# Reshaping a nanobody against a lactose-specific EIIA component

Our target was the PTS system lactose-specific EIIA component from Erysipelotrichaceae: MTDIKMTAFEIISYAGDAKSSAYEALEAAKQNDHAGYEAKMEEAENKINEAHKAQYAMLQEEAAGQMHAEFSIIVVHAQDHLMTTMATIDLIKELSELYFLRHA

Our starting binder was this nanobody: QVQLQESGGGLVQAGGSLRLSCAASGYTVSDWYNGWYRQAPGKEREFVAAIDTGGDTIYADSVKGRFTISRDNAKNTVYLQMNSLKPEDTAVYYCAAIDVFGTGRSYWGQGTQVTVSS

The two are predicted to dock like this:
Amino acid sequence: MTDIKMTAFEIISYAGDAKSSAYEALEAAKQNDHAGYEAKMEEAENKINEAHKAQYAMLQEEAAGQMHAEFSIIVVHAQDHLMTTMATIDLIKELSELYFLRHA
Amino acid sequence: QVQLQESGGGLVQAGGSLRLSCAASGYTVSDWYNGWYRQAPGKEREFVAAIDTGGDTIYADSVKGRFTISRDNAKNTVYLQMNSLKPEDTAVYYCAAIDVFGTGRSYWGQGTQVTVSS
Repeated sequence: MTDIKMTAFEIISYAGDAKSSAYEALEAAKQNDHAGYEAKMEEAENKINEAHKAQYAMLQEEAAGQMHAEFSIIVVHAQDHLMTTMATIDLIKELSELYFLRHA
Repeated sequence: QVQLQESGGGLVQAGGSLRLSCAASGYTVSDWYNGWYRQAPGKEREFVAAIDTGGDTIYADSVKGRFTISRDNAKNTVYLQMNSLKPEDTAVYYCAAIDVFGTGRSYWGQGTQVTVSS
């Protein structure tokens, strides 16, 4: 078992948890709860930042020629989780703004 | 709904052994990533051991050779056998599960205290 596989699991979990928090922020926006929205979105952003730290470590090893050819589908799956979660969060922010405008 | 409940913690003398259990419900343990983490007072939570969907195990360097993670699919339970315990192993131990091939969400138990006296 390599550090690459563990890093992939970390990225997956941080991204998944970030997406869950972002959807909770959307629910707060639907209820016109600005404080709840901001708290949950901050949680989502913090988790995305942790996923990026893990991803950055992998990129640094590859750039330094220290990465072994142990690339696997789980690593690709982790990148898919991270990238799609980032896009989802961006869209949730836009949707949340629309909900707040409807209540305003 | 996913629930995880740890048990088996307690007080033990250095050199002793404990077996932690994590009873899981709401998912099948062999379908997800399952791991153990620990947090000592004033420290950040740290990784201890994991077992993936294929049954492969991963251990933190500090516990290799002393701790063994396993699972019993019939009981839907994950175990951590802790041998040759040291005072440095004193912490609250949490089991966690990650829906790796689905949502990616993580789920956590409430934790069980392990105290190793010298």

The site lay on the target's helices. Binder Y33 rested against target M6 and F9, binder D52 and D56 formed salt bridges with target K5, and the CDR3 loop reached target S13, D17, S20, I74 and H77.

Every structure and outcome here came from computation, with no affinity measured. Residues are numbered sequentially along each chain, without an antibody numbering scheme. All substitutions were in the binder, and each variant was built on and compared with the best design so far, the template.

## D56→E + T57→R + F101→S + G104→V

In CDR2, D56 paired with target K5 and T57 had no steady partner. In CDR3, F101 leaned on target I74, while G104 skimmed the surface around G16 and H81.

The prediction for these substitutions: a far worse binder. No reliable pose emerged. Losing an aromatic ring or crowding the glycine's position may have hurt, but we could not separate the causes.

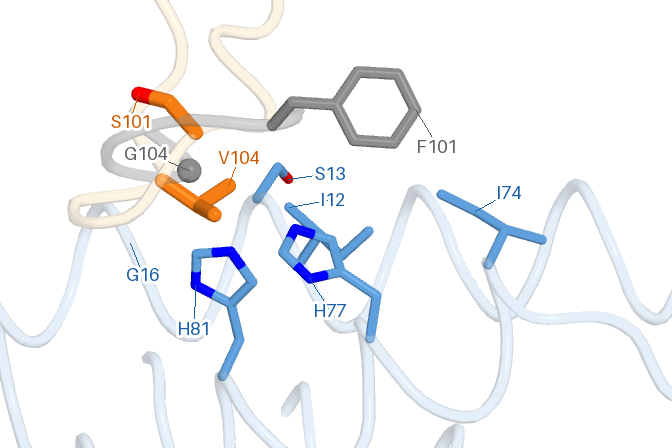
G104→V and F101→S laid onto the earlier design's pose near target G16, I74 and H81, with old side chains gray, new ones orange and target residues blue. Each close-up shows one of several predicted models, with close polar atoms joined by dashes; the text counts only contacts that most of the models share.

## N34→Y + V100→H + R105→F + S106→T

N34, in CDR1, had no steady contact. In CDR3, V100 touched target F9 and hydrogen-bonded through its backbone to H77, R105 lay against S20, and S106 hydrogen-bonded to D17.

If these substitutions were made, the models said, the binder would bind better. This became the template. H100 hydrogen-bonded to target H77 and, through its backbone, H81. F105 covered target K19, S20 and Y23, T106 bonded to the backbone of S13, and Y34 only grazed F9.

The pose also shifted. Binder Y37 gained target F9 and S13, D52 lost its salt bridge, and binder E44 approached the like-charged target E50. Broader CDR3 contact plausibly outweighed the costs, though no single substitution could take credit.

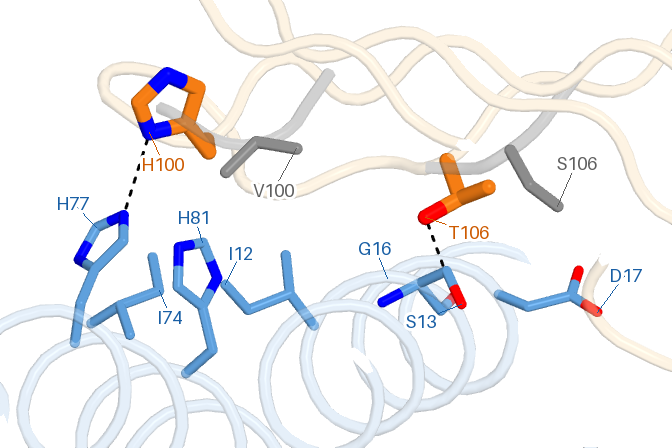
S106→T and V100→H beside target S13, D17, H77 and H81.

## Y34→L + G104→D

Y34 brushed target F9, and G104 sat lightly against G16 and H81.

Introducing this pair sharply lowered predicted affinity, leaving no trustworthy pose. Glycine fits tight spaces and unusual backbone angles, so a charged side chain there may have disrupted the loop.

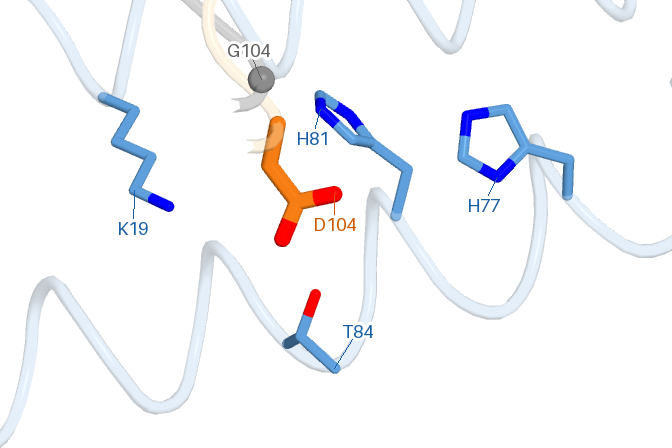
G104→D near target K19, H81 and T84.

## F101→R + T106→N

F101 now rested on target H77. T106 nestled against target S13, G16 and D17.

Introduce these two, and what we got was a steep decline in predicted binding. The complex could not be modelled reliably. Both substitutions made a contact residue more polar, perhaps spoiling its packing.

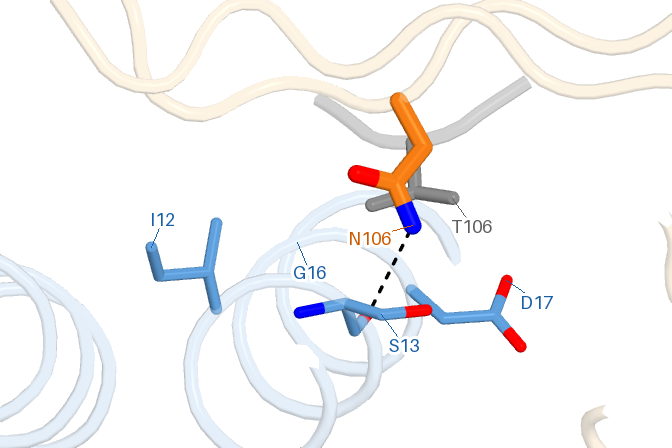
T106→N beside target S13, G16 and D17.

## Y34→N + Y59→H + G104→Q + T106→F

Y34, CDR2's Y59 and G104 made glancing contacts with target F9, D3 and G16, respectively. T106 hydrogen-bonded to target S13's backbone.

The predicted affinity class for this set was severely compromised, with no dependable pose. Phenylalanine lacks threonine's hydroxyl, and the added bulk at 104 and 106 may not have fitted against the helix.

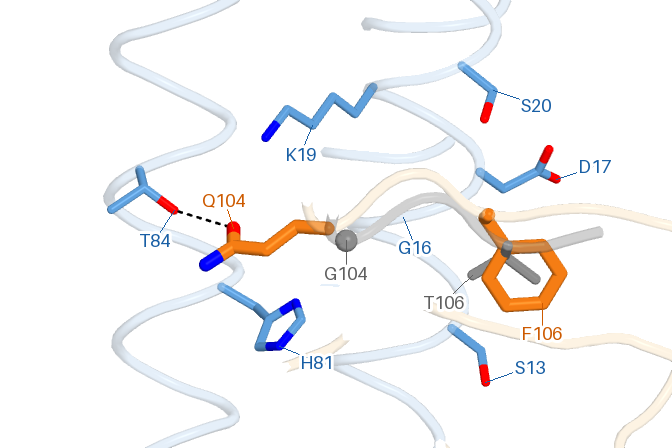
T106→F and G104→Q near target S13, G16, D17 and H81.

## Y34→S + H100→N

Y34 grazed target F9, while H100 bonded to H77 and H81.

The forecast for this pair: a worse binder. S34 had no steady contact. N100 kept hydrogen bonding to target H77 but lost H81, which may explain the drop despite a new bond from binder T106 to target S20.

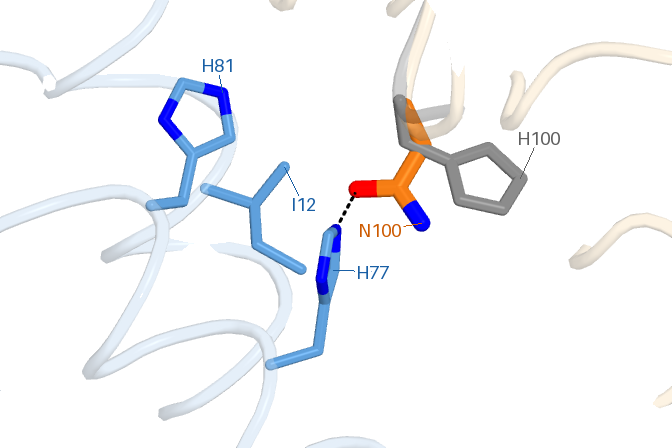
H100→N beside target I12, H77 and H81.

## Y59→W + H100→S + G104→T + F105→Q

Y59 and G104 touched the target only lightly. H100 engaged target H77 and H81, and F105 covered K19, S20 and Y23.

If these were substituted, the binder was expected to bind far worse. No convincing pose was found. Removing both rings while filling the glycine's space probably undermined CDR3.

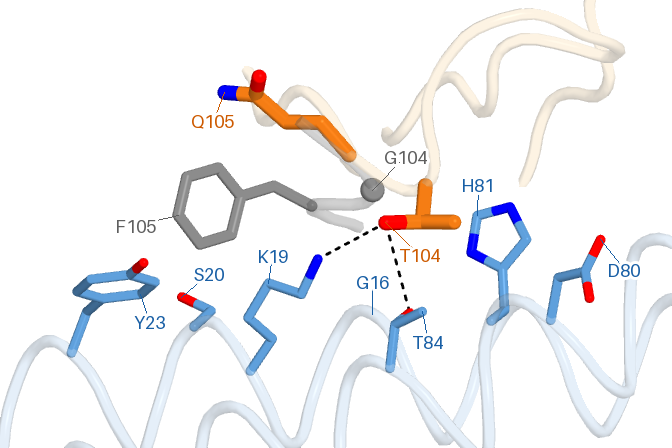
G104→T and F105→Q near target K19, S20, Y23 and H81.

## D52→L + D56→E

In the template, neither CDR2 aspartate held a steady target contact.

Introducing this pair greatly raised predicted affinity, and we had a new template. L52 settled against target F9 and I74, E56 formed a salt bridge with K5, and binder Y33 gained contact with H77.

Leucine likely suited those hydrophobic neighbours better than a carboxylate, while glutamate's extra methylene could extend its reach to the lysine. Notice that D56→E had also appeared in our first variant, in different company and on a different template.

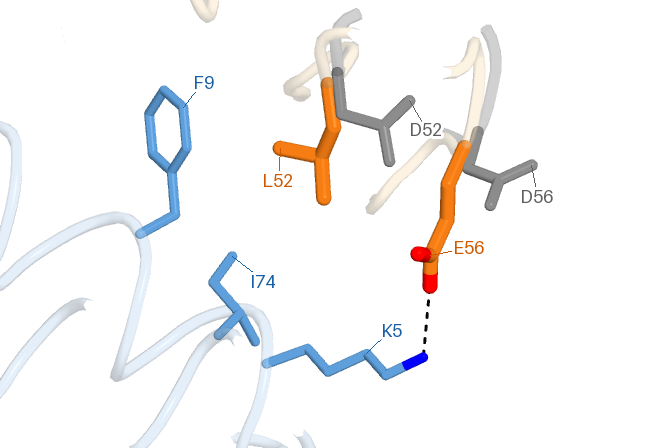
D52→L and D56→E beside target K5, F9 and I74.

## Y33→S + Y34→H

Y33 lay against target F9, I12 and H77, whereas Y34 just brushed F9.

Make these substitutions, and the result was a decline in modelled binding. Both new residues only skimmed target F9, and binder I98 lost I12. Serine was probably too small to replace the ring.

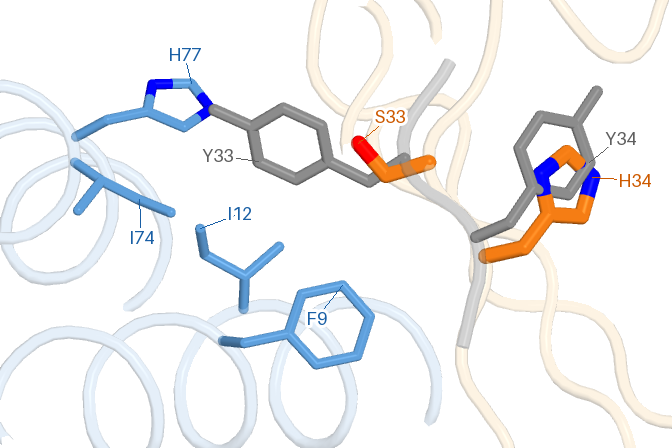
Y33→S and Y34→H near target F9, I12 and H77.

## G35→Y + I58→Y + H100→M + T106→R

CDR1's G35 grazed target F9, and CDR2's I58 contacted K5 and M6. H100 and T106 supplied hydrogen bonds from CDR3.

Predicted affinity for this combination was badly compromised, and the pose was unresolved. Added bulk at 35, 58 and 106 may have overfilled the interface.

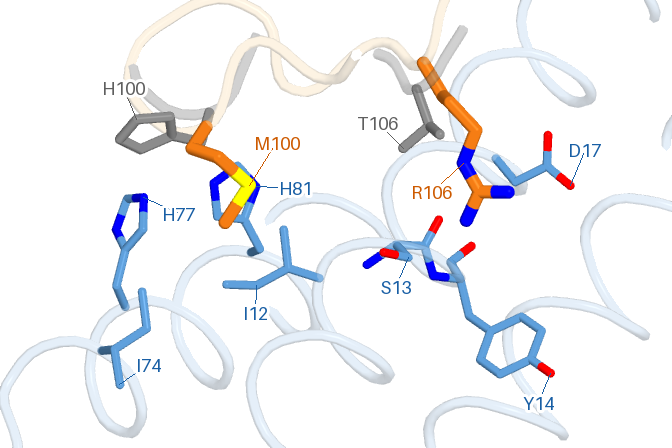
T106→R and H100→M near target S13, D17, H77 and H81.

## Y34→S + I58→F + Y59→N + F105→W

Y34 and Y59 were peripheral. I58 touched target K5 and M6, and F105 spanned K19, S20 and Y23.

The computed verdict: a much worse binder. W105 kept the same partners, but F58 no longer rested on target M6. Target H77 also lost binder Y33's packing and H100's hydrogen bond. These scattered losses may have added up.

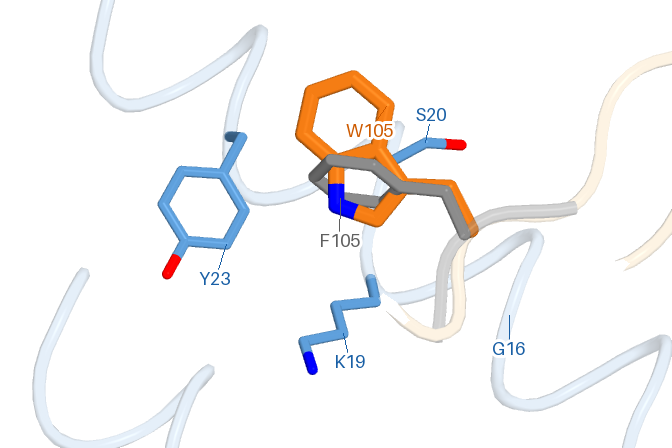
F105→W beside target K19, S20 and Y23.

## A50→L + L52→D + I98→L + F105→Y

CDR2's A50 and L52 and CDR3's I98 all pressed against target F9, while F105 lay by Y23.

If this set was introduced, the binder was predicted to bind much less well. No credible pose remained. Extra bulk and a restored charge beside target F9 were plausible causes.

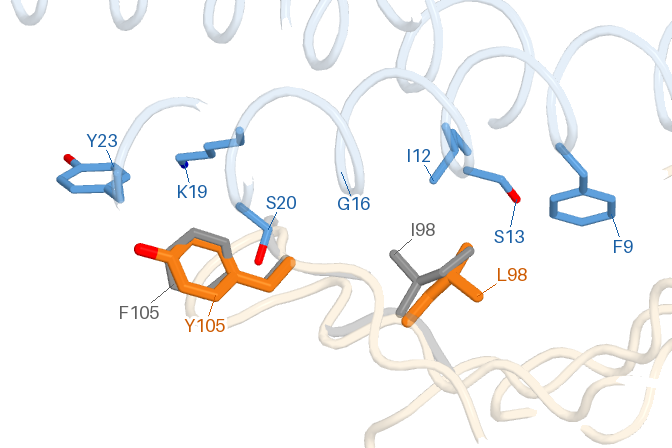
F105→Y and I98→L near target F9, I12, S20 and Y23.

## Y33→K + Y34→F

Again, Y33 contacted target F9, I12 and H77, and Y34 brushed F9.

Introducing these lowered predicted affinity. K33 and F34 only grazed target F9, and the backbone bond to H81 passed from binder H100 to G104. Since phenylalanine kept the ring at 34, losing the ring at 33 seemed the likelier cause.

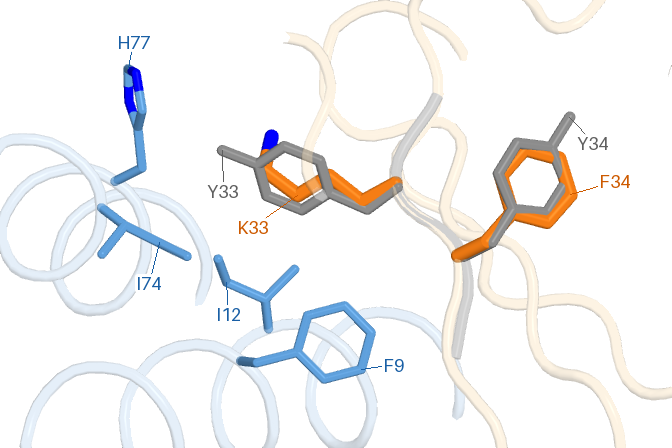
Y33→K and Y34→F near target F9, I12 and H77.

## Y34→N + E56→D + H100→V + T106→S

Y34 skimmed target F9, E56 paired with K5, H100 bonded to H77 and H81, and T106 to S13 and G16.

Return these to their starting identities, and we got a decline in predicted binding. V100 and S106 still made hydrogen bonds, but D56 lost target K5, and binder Y33 lost H77. That fitted the idea that position 56 needed glutamate's reach, without isolating it.

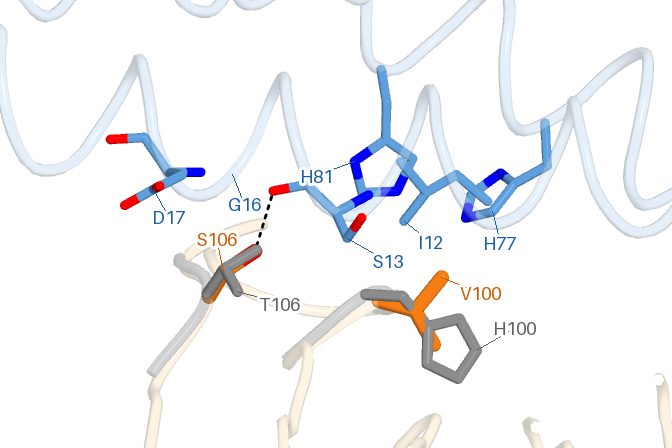
T106→S and H100→V near target S13, D17, H77 and H81.

## A50→W + L52→I + I98→N + T106→H

A50, L52 and I98 surrounded target F9, and T106 sat against G16 and D17.

The expected affinity class here was heavily compromised, with no reliable placement of the binder. Tryptophan may have crowded target F9, while asparagine put a polar group into a hydrophobic cluster.

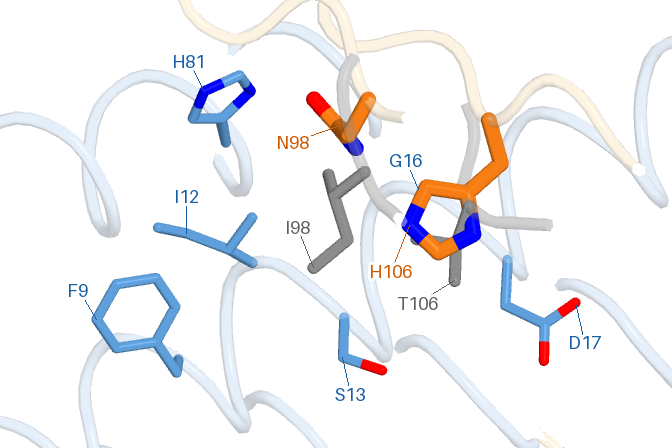
T106→H and I98→N near target F9, I12, S13 and D17.

## Y33→R + Y34→F + I98→L + F101→T

Y33 and I98 shared target F9 and I12, Y34 brushed F9, and F101 leaned on H77.

The prediction for this group: a far worse binder. L98 and F34 kept their predecessors' contacts, and R33 hydrogen-bonded to target H77, but T101 had no steady partner. Binder L52 lost target F9, and H100 lost its bond to H77. One new hydrogen bond apparently could not replace the aromatic packing.

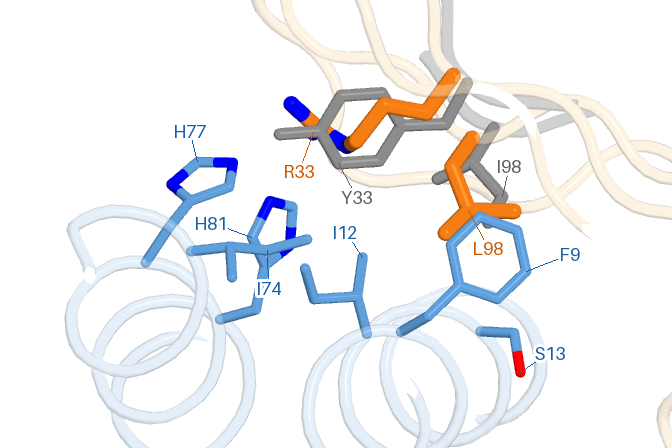
I98→L and Y33→R near target F9, I12 and H77.

## The resulting design

The best design carried N34→Y + D52→L + D56→E + V100→H + R105→F + S106→T. It was predicted to bind far better than the start, with moderate confidence in its interface.

Its sequence was: QVQLQESGGGLVQAGGSLRLSCAASGYTVSDWYYGWYRQAPGKEREFVAAILTGGETIYADSVKGRFTISRDNAKNTVYLQMNSLKPEDTAVYYCAAIDHFGTGFTYWGQGTQVTVSS

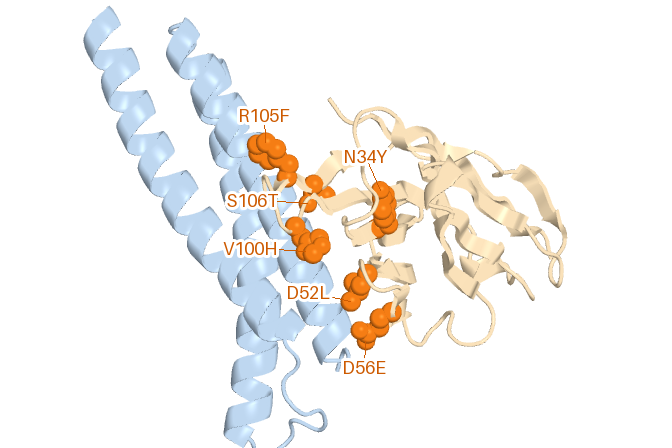
The final complex, with the target pale blue, the binder pale orange and side chains that differ from the start as orange spheres.

## What this target wants

The predictions favored a hydrophobic cradle for target F9, built from binder Y33, Y37, F47, A50, L52 and I98. Beside it, they favored glutamate at 56 to reach target K5, and isoleucine at 58 against K5 and M6.

In CDR3, they favored histidine at 100 to hydrogen-bond with target H77 and H81, and phenylalanine at 101 against H77. Phenylalanine at 105 covered target K19, S20 and Y23, while a compact hydroxyl-bearing threonine at 106 fitted against S13, G16 and D17.

They disfavored removing the rings at 33 or 101, placing a carboxylate at 52, and enlarging A50, G104 or T106. Because substitutions always came in groups, these preferences remain inferences from modelled combinations.